# Redesigning a minibinder for phosphate acetyltransferase

The target is phosphate acetyltransferase from Helicobacter pylori.

Target sequence: MGLEKKAKKQIKKVVLPESEDERILKAAHRLNAMGAVGLILLGDKEAINSKNLNLNLENVEIIDPSTSHYREEFANSLYELRKSKGLSEQEAEQLVLDKTYFATMLVHSGYAHAMVSGVNHS

Starting binder: DEEEEFEGGFSFSVILPNGAQVKVSKNSLEVPGLEGESPEDRRLIRIVVRVMSEFYKEAEEEEEERRRRQ

Co-folded model of the target and the binder:
Amino acid sequence: MGLEKKAKKQIKKVVLPESEDERILKAAHRLNAMGAVGLILLGDKEAINSKNLNLNLENVEIIDPSTSHYREEFANSLYELRKSKGLSEQEAEQLVLDKTYFATMLVHSGYAHAMVSGVNHS
Amino acid sequence: DEEEEFEGGFSFSVILPNGAQVKVSKNSLEVPGLEGESPEDRRLIRIVVRVMSEFYKEAEEEEEERRRRQ
């Protein structure tokens, strides 16, 4: 337990929530091949694999927020963090289905070290 | 310093557990979030930023070339 921190190398995980973007999938492939970071993609595994004809994402974790076993935990946590500002339990349950909110909860909870969030120009 | 550097067409952020952000666009990089990270974690974040930036830039260049052909 305490000795693991002295000698253990941990690969940190980064969440890429926008898995419908082919740029994200190509970057995940490159980062996975480099072996320097663990990756979590958010989305439907079959939909992602159907786009990926020649990309190796074998060791990349793919989580669908709508079916994930983290969903209830993250909804409860988000509610507790924001209830003093008026967020309801039902609102929290809906927000964690959003990939950006789910990725934020992965980072907040310590399951990932960072997330990448892209924006389109308006 | 009101330059026109934000006309790159893409931007993304790397968001850290403490809420700090590394903000990246085609022509600018704001890295205030890295000062609190260990040297090992800063290196990891720089690798992620570099790879993500490369793919965003390639996609933008391909789209620009496609427009020129029309």

Every structure and binding outcome here is a computed prediction, not a measurement.

## Round 1

Q: Binder Leu34 has no steady target contact, while Tyr56 rests against target Arg23. Would you expect Leu34 to Phe plus Tyr56 to Phe to destabilise the complex?

A: Yes, it is predicted to be less stable, so the starting binder remains the working design. Phe56 adds target Ile24 and Val119, while binder Glu37 loses its hydrogen bond to target His113. Neither replacement can be blamed alone.

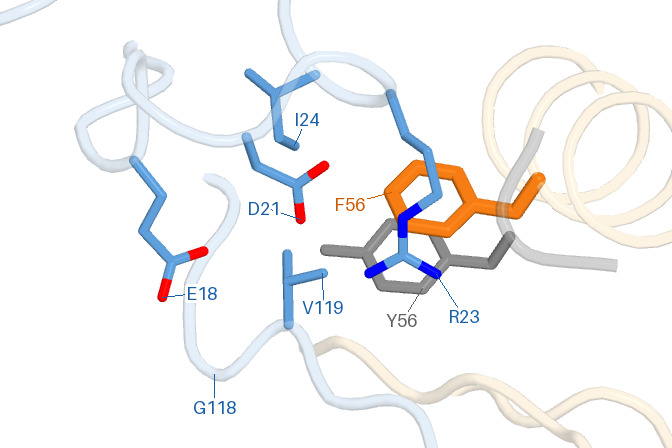
Tyr56 to Phe, with the old side chain gray, the new one orange and target residues, including Arg23, Ile24 and Val119, blue. Only one of the repeated predictions is pictured each time, with dashes for its possible hydrogen bonds; the text goes by what most predictions agree on, which may be fewer bonds.

## Round 2

Q: Binder Phe6 sits in a loop without lasting target contact. What happens to binding with Phe6 to Asn?

A: Predicted binding deteriorates, and Phe6 stays. Asn6 makes no steady contact either, so the interface offers no explanation.

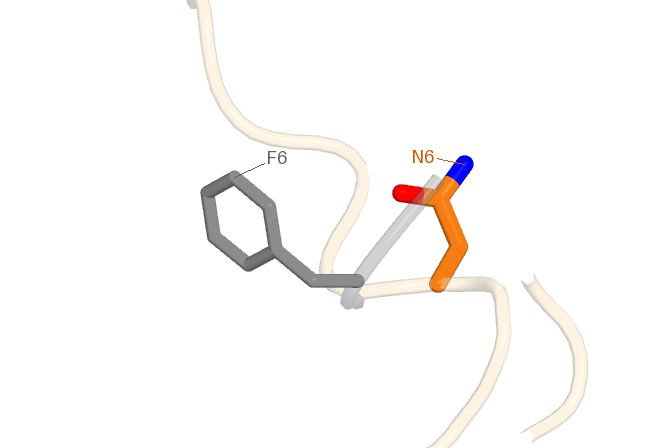
Phe6 to Asn, with the old binder overlaid on the new pose and no target residue close enough to draw.

## Round 3

Q: The binder's loop residue Pro17 lies against target Val107 and His113, and its helical Val48 grazes target Val14, Leu31 and Val116. After Pro17 to Arg and Val48 to Leu, how well does it bind?

A: Better, by prediction, and this becomes the working design. Arg17 meets target Val107 and Gly110 and forms a backbone hydrogen bond with His113, while Leu48 settles against the residues valine only grazed. Either could help: arginine has the backbone NH that proline lacks, and leucine reaches further into a hydrophobic patch.

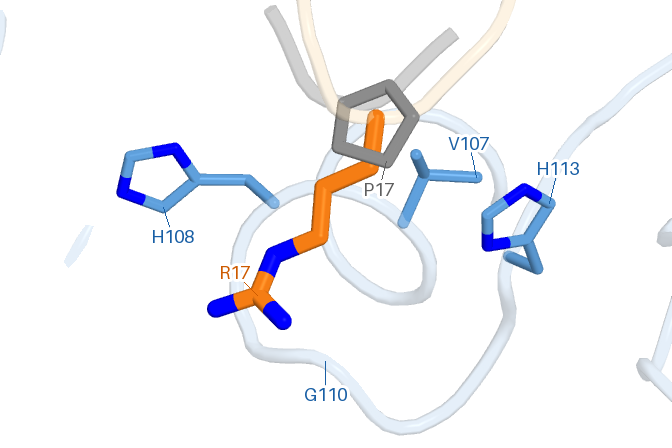
Pro17 to Arg beside target Val107, Gly110 and His113.

## Round 4

Q: Leu16, on the binder's first strand, brushes target Val107, His113 and Ala114. Does Leu16 to Met make the binder less effective?

A: No, it is modelled as about equally effective. Met16 sits more snugly against target Ala114, apparently to little benefit, and Leu16 stays.

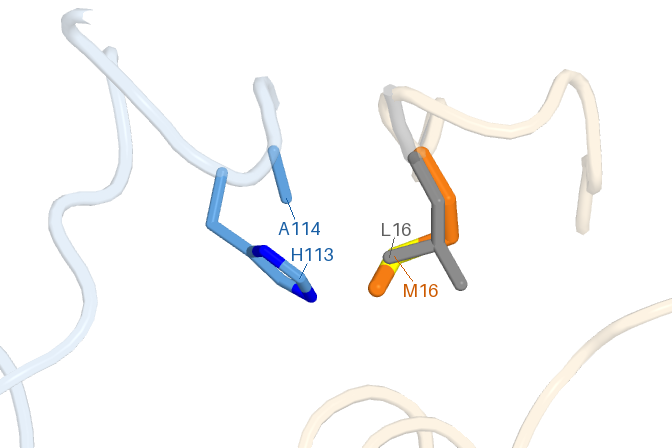
Leu16 to Met beside target His113 and Ala114.

## Round 5

Q: Binder Gly9 skims target His121, and binder Val14 lightly touches target Met115 and Val116. Is the binder worse after Gly9 to Ala and Val14 to Phe?

A: Yes, predicted binding is far worse, and both are dropped. The binder cannot be placed reliably on the target. Position 14 lies between residues that pair with the target's strand, so a bulky ring may disturb that pairing, though losing glycine's flexibility could also matter.

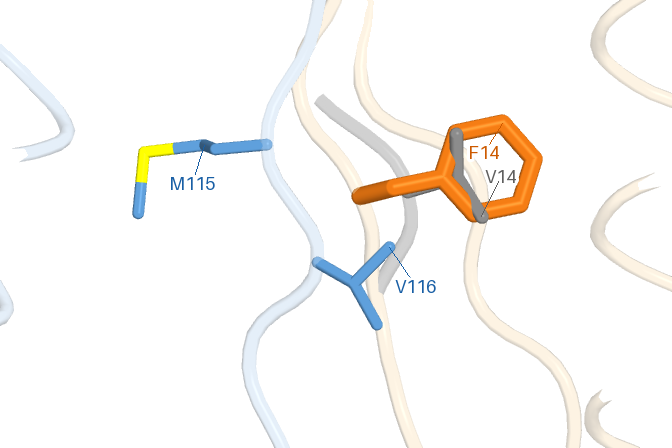
Binder Val14 to Phe beside target Met115 and Val116.

## Round 6

Q: Binder Val14 borders target Met115 and Val116, while binder Asp41 makes a salt bridge with target Lys12 and a hydrogen bond with His113. Would you expect Val14 to Gln plus Asp41 to Ser to destabilise the complex?

A: Yes, the predicted loss is large, and neither is kept. Again no dependable binding arrangement emerges. A polar glutamine may suit the strand's hydrophobic surroundings poorly, or the missing charge at 41 may be costly.

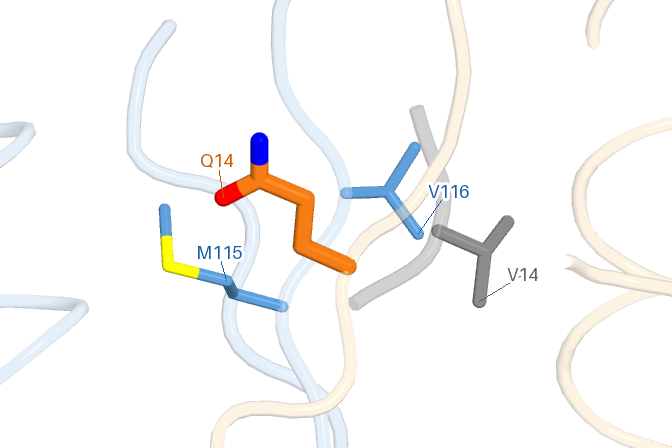
Binder Val14 to Gln beside target Met115 and Val116.

## Round 7

Q: Binder Leu48 contacts target Val14, Leu31 and Val116, and binder Phe55 lies along the target helix at Arg23, Lys26, Ala27 and Arg30. What happens with Leu48 to Trp and Phe55 to Glu?

A: Binding is expected to deteriorate, so the working design stands. Trp48 keeps target Val14 but trades its other partners for Val37 and Ala114. Glu55 gains a salt bridge with target Arg30 and loses Arg23. Tryptophan may be too large here, or a charge pair may not repay the lost aromatic surface.

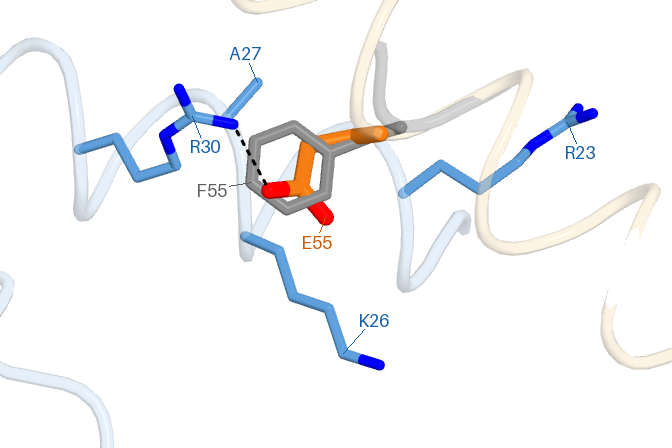
Phe55 to Glu beside target Arg23, Lys26, Ala27 and Arg30.

## Round 8

Q: The binder's loop residue Phe10 has no consistent target contact. After Phe10 to Trp, how well does it bind?

A: Better, the prediction says, and Trp10 joins the working design. The larger ring just reaches target Arg23 and Val119. It may help cover the interface's edge, though such light contact hardly explains the gain.

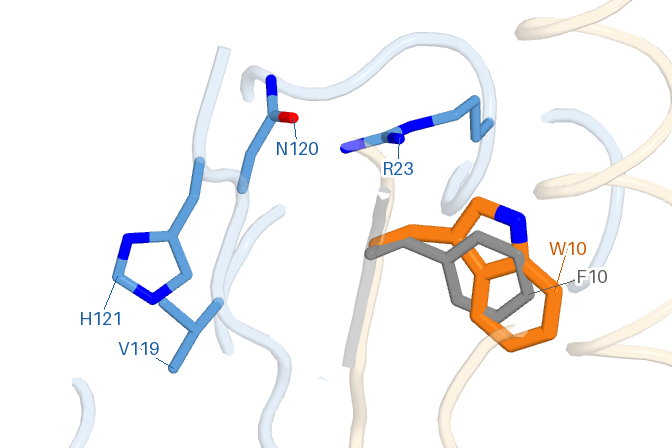
Phe10 to Trp beside target Arg23, Val119, Asn120 and His121.

## Round 9

Q: Binder Met52 contacts target Ala27 and Val116, and binder Tyr56 now meets target Arg23 and Ile24. Do Met52 to Ile and Tyr56 to Phe make the binder less effective?

A: No, it is predicted to be more effective, and both are carried forward. Ile52 keeps target Val116, binder Phe56 and Phe12 add target Val119, and binder Val51 adds target Met34. The hydrophobic cluster may fit together better. Phe56 was also in round 1's losing pair, so it cannot take the credit alone.

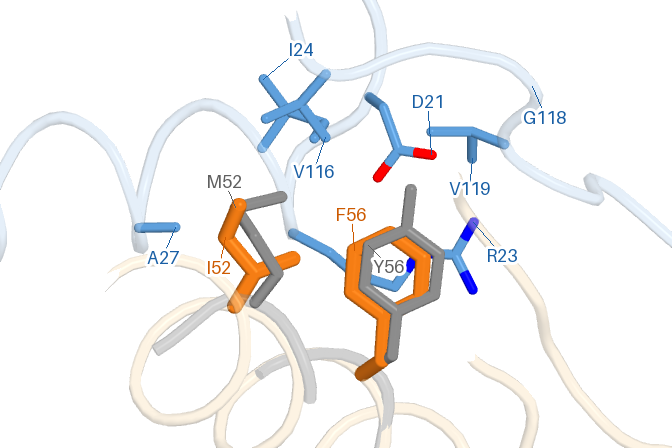
Met52 to Ile and Tyr56 to Phe among target Arg23, Ile24, Ala27, Val116 and Val119.

## Round 10

Q: Binder Ser13 shares a backbone hydrogen bond with target Ser117. Is the binder worse after Ser13 to Thr?

A: No, computed binding is about the same, and Ser13 stays. Threonine keeps the bond, which does not involve the side chain.

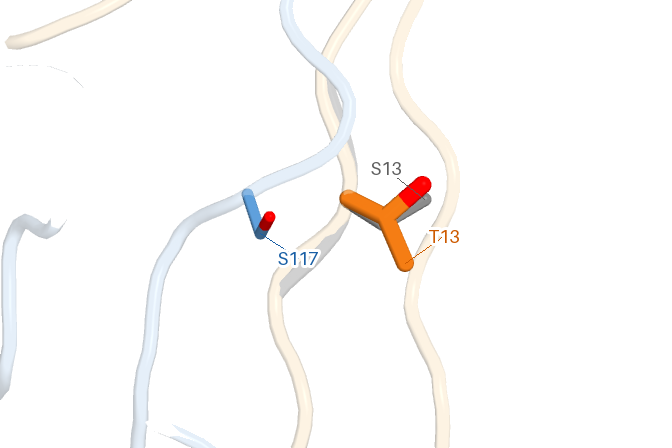
Ser13 to Thr opposite target Ser117.

## Round 11

Q: Binder Ile15 lies against target Met115 and hydrogen-bonds to its backbone, while binder Ala59 touches target Arg23. Would you expect Ile15 to Thr plus Ala59 to Leu to destabilise the complex?

A: Yes, it is modelled as much less stable, and both are discarded. The new residues keep their partners, but along the binder helix Val51, Glu54 and Phe56 lose target Ala27, Arg30 and Ile24, respectively. Leucine's bulk may displace the helix, or polar threonine may cover target Met115 less well.

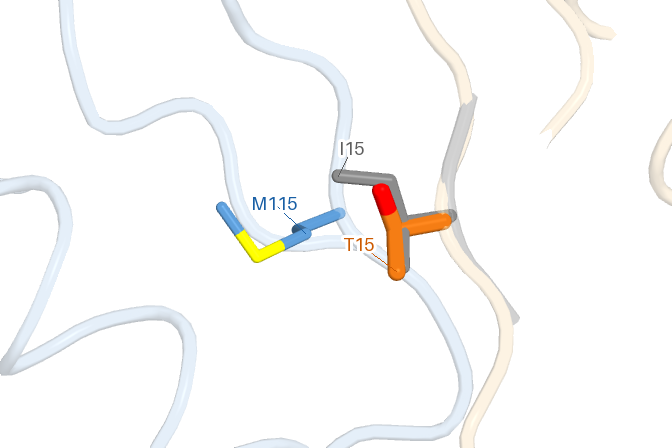
Ile15 to Thr opposite target Met115.

## Round 12

Q: Binder Ser11 has a backbone hydrogen bond with target Asn120. What happens to binding with Ser11 to His?

A: It is predicted to stay level, and Ser11 remains. His11 only skims target Gly118, Val119 and Asn120, but binder Gly9 picks up a hydrogen bond to that asparagine, perhaps compensating.

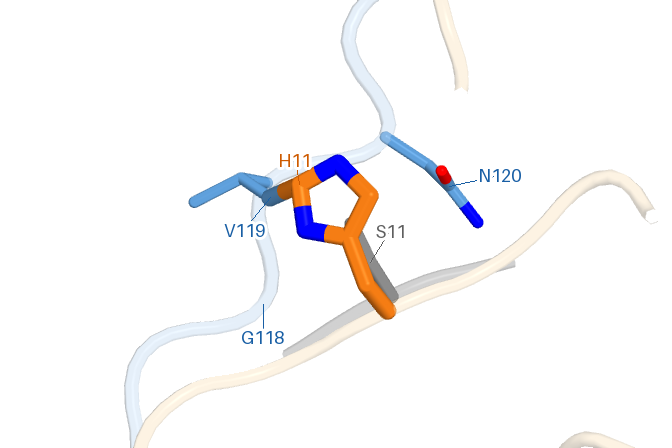
Ser11 to His beside target Gly118, Val119 and Asn120.

## Round 13

Q: Binder Ser13 pairs with target Ser117, and binder Glu54 forms a salt bridge with target Arg30. After Ser13 to Thr and Glu54 to Asp, how well does it bind?

A: About as well as before, by prediction, so neither is adopted. The backbone pairing survives, while the shorter Asp54 loses the salt bridge, suggesting that this charge pair contributes little.

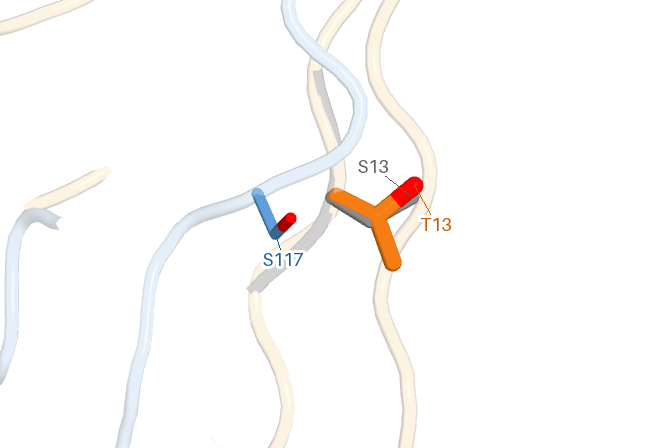
Ser13 to Thr next to target Ser117.

## Round 14

Q: Binder Ile15 pairs with target Met115, and binder Leu16 grazes target Val107, His113 and Ala114. Do Ile15 to Phe and Leu16 to His make the binder less effective?

A: No, expected binding is similar, and the working design is unchanged. Phe15 keeps both the backbone bond and the packing with target Met115, while His16 stays peripheral. Position 15 seems to have room for a larger hydrophobic group.

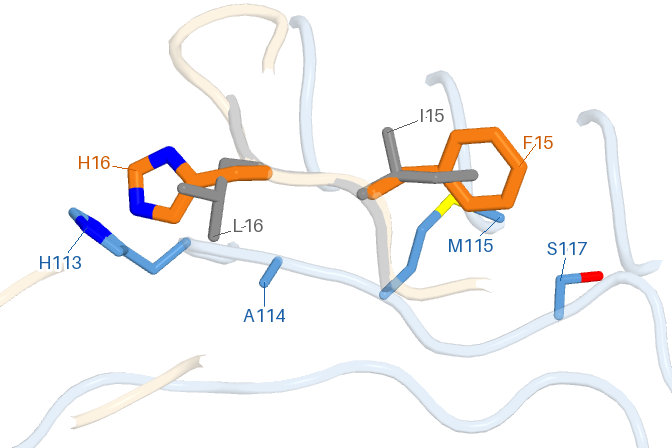
Ile15 to Phe and Leu16 to His beside target His113, Ala114, Met115 and Ser117.

## Round 15

Q: Binder Gly9 now brushes target Asn120 and Ser122, and binder Leu29 has no steady target contact. Is the binder worse after Gly9 to Pro and Leu29 to Ser?

A: No, it is predicted to bind about the same, and neither is kept. Pro9 grazes target His121, and Ser29 remains out of contact. Glycine thus looks dispensable, which points toward position 14 as the problem in round 5.

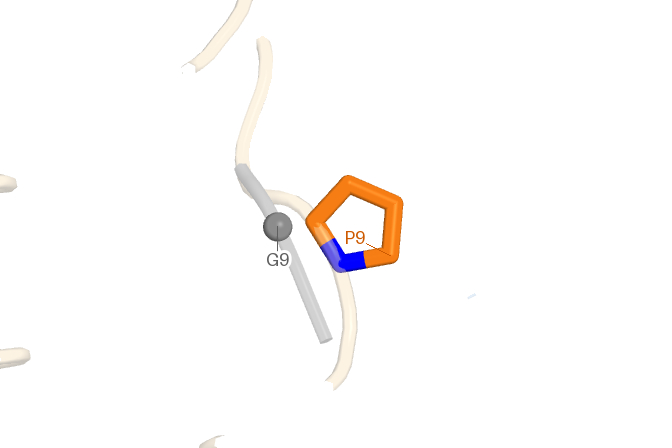
Gly9 to Pro, with no target residue near enough to draw.

## Round 16

Q: Binder Leu16 lightly touches target Val107, His113 and Ala114, while binder Leu48 presses against target Val14 and Leu31. Would you expect Leu16 to Tyr plus Leu48 to Val to destabilise the complex?

A: No, modelled stability holds, and both leucines stay. Tyr16 remains marginal, while Val48 keeps both partners and adds target Val37. Binder Arg17 loses its backbone bond to target His113, so neither that bond nor leucine's reach appears essential here.

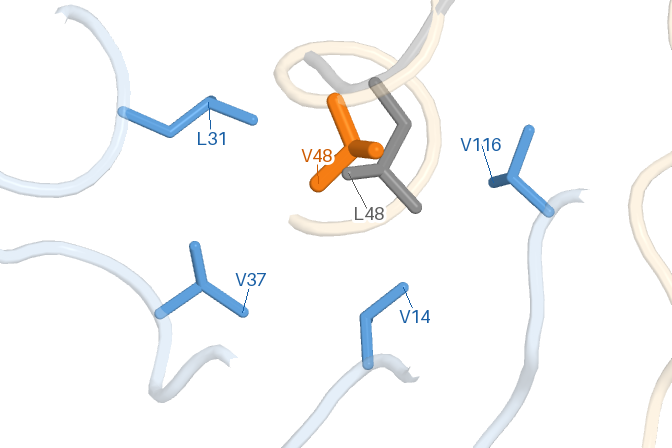
Leu48 to Val among target Val14, Leu31, Val37 and Val116.

## Round 17

Q: Binder Phe6 still lacks a steady target partner. What happens with Phe6 to Tyr?

A: Predicted binding stays level, and Phe6 is retained. Tyr6 finds no partner either. Since asparagine fared worse, an aromatic ring here may support the binder's own structure.

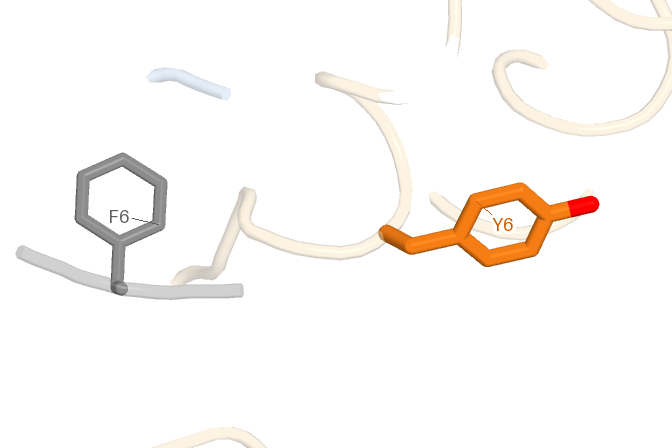
Phe6 to Tyr, with the old binder overlaid on the new pose and no target residue within drawing range.

## Round 18

Q: Binder Ile52 rests on target Val116, and binder Glu54 pairs with target Arg30. After Ile52 to Val and Glu54 to Asp, how well does it bind?

A: About as well, in the prediction, and neither is adopted. Val52 only brushes target Ile24, Ala27 and Val116, and Asp54 scarcely reaches target Arg30. Both positions seem to tolerate modest shortening.

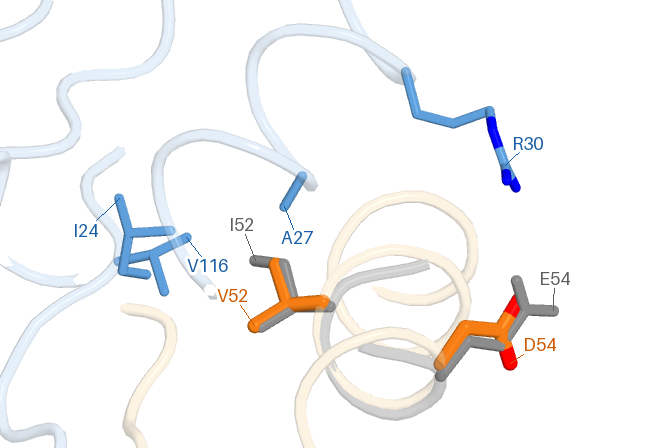
Ile52 to Val and Glu54 to Asp beside target Ile24, Ala27, Arg30 and Val116.

## Round 19

Q: Binder Phe12 covers target Val116 and Val119, and binder Val51 nestles among target Ala27, Arg30, Leu31 and Met34. Do Phe12 to Asp and Val51 to Leu make the binder less effective?

A: Yes, it is predicted to be far less effective, and both are rejected. No trustworthy placement on the target remains. Burying a charge against valines is probably costly, and leucine may crowd the target helix, but the effects cannot be separated.

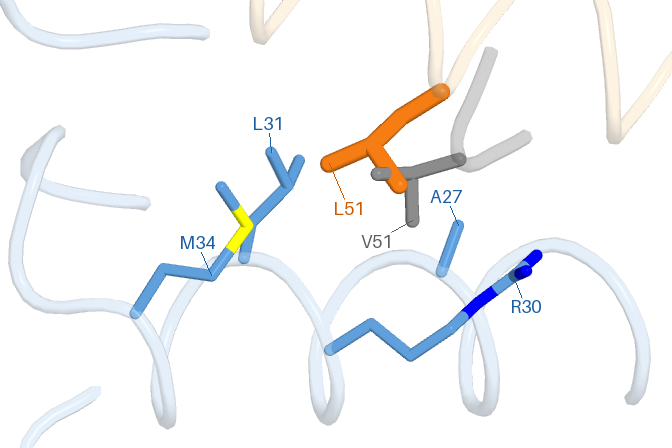
Val51 to Leu beside target Ala27, Arg30, Leu31 and Met34.

## What this target wants

The best design comes from round 9 and carries Phe10 to Trp, Pro17 to Arg, Val48 to Leu, Met52 to Ile and Tyr56 to Phe. It is predicted to bind far better than the start, with moderate confidence in its interface.

Final binder: DEEEEFEGGWSFSVILRNGAQVKVSKNSLEVPGLEGESPEDRRLIRILVRVISEFFKEAEEEEEERRRRQ

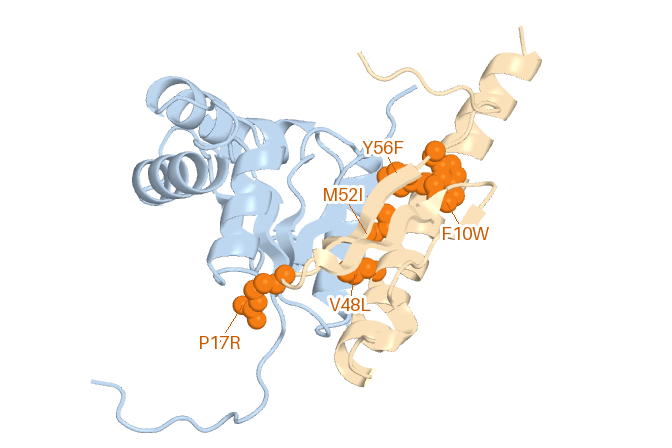
The final complex, with the target pale blue, the binder pale orange and the replaced side chains as orange spheres.

The predictions favor a binder strand whose backbone at positions 11, 13 and 15 pairs with target Asn120, Ser117 and Met115. The favored strand has Phe at 12, a compact Val at 14 and a hydrophobic Ile or Phe at 15, flanked by Trp10 and Arg17.

On the binder helix, they favor modest aliphatic side chains at 48, 51 and 52, facing the hydrophobic patch around target Val14, Leu31 and Val116. Phenylalanines at binder positions 55 and 56 cover the target helix. Binder positions 9, 11, 13, 16 and 54 appear to tolerate some variation.

The predictions argue against losing the aromatic ring at binder position 6. Less certainly, because the evidence comes from paired replacements, they also disfavor bulk or polarity at 14, charge at 12 or 55, a polar residue at 15, loss of Asp41, and oversized side chains at 48, 51 or 59.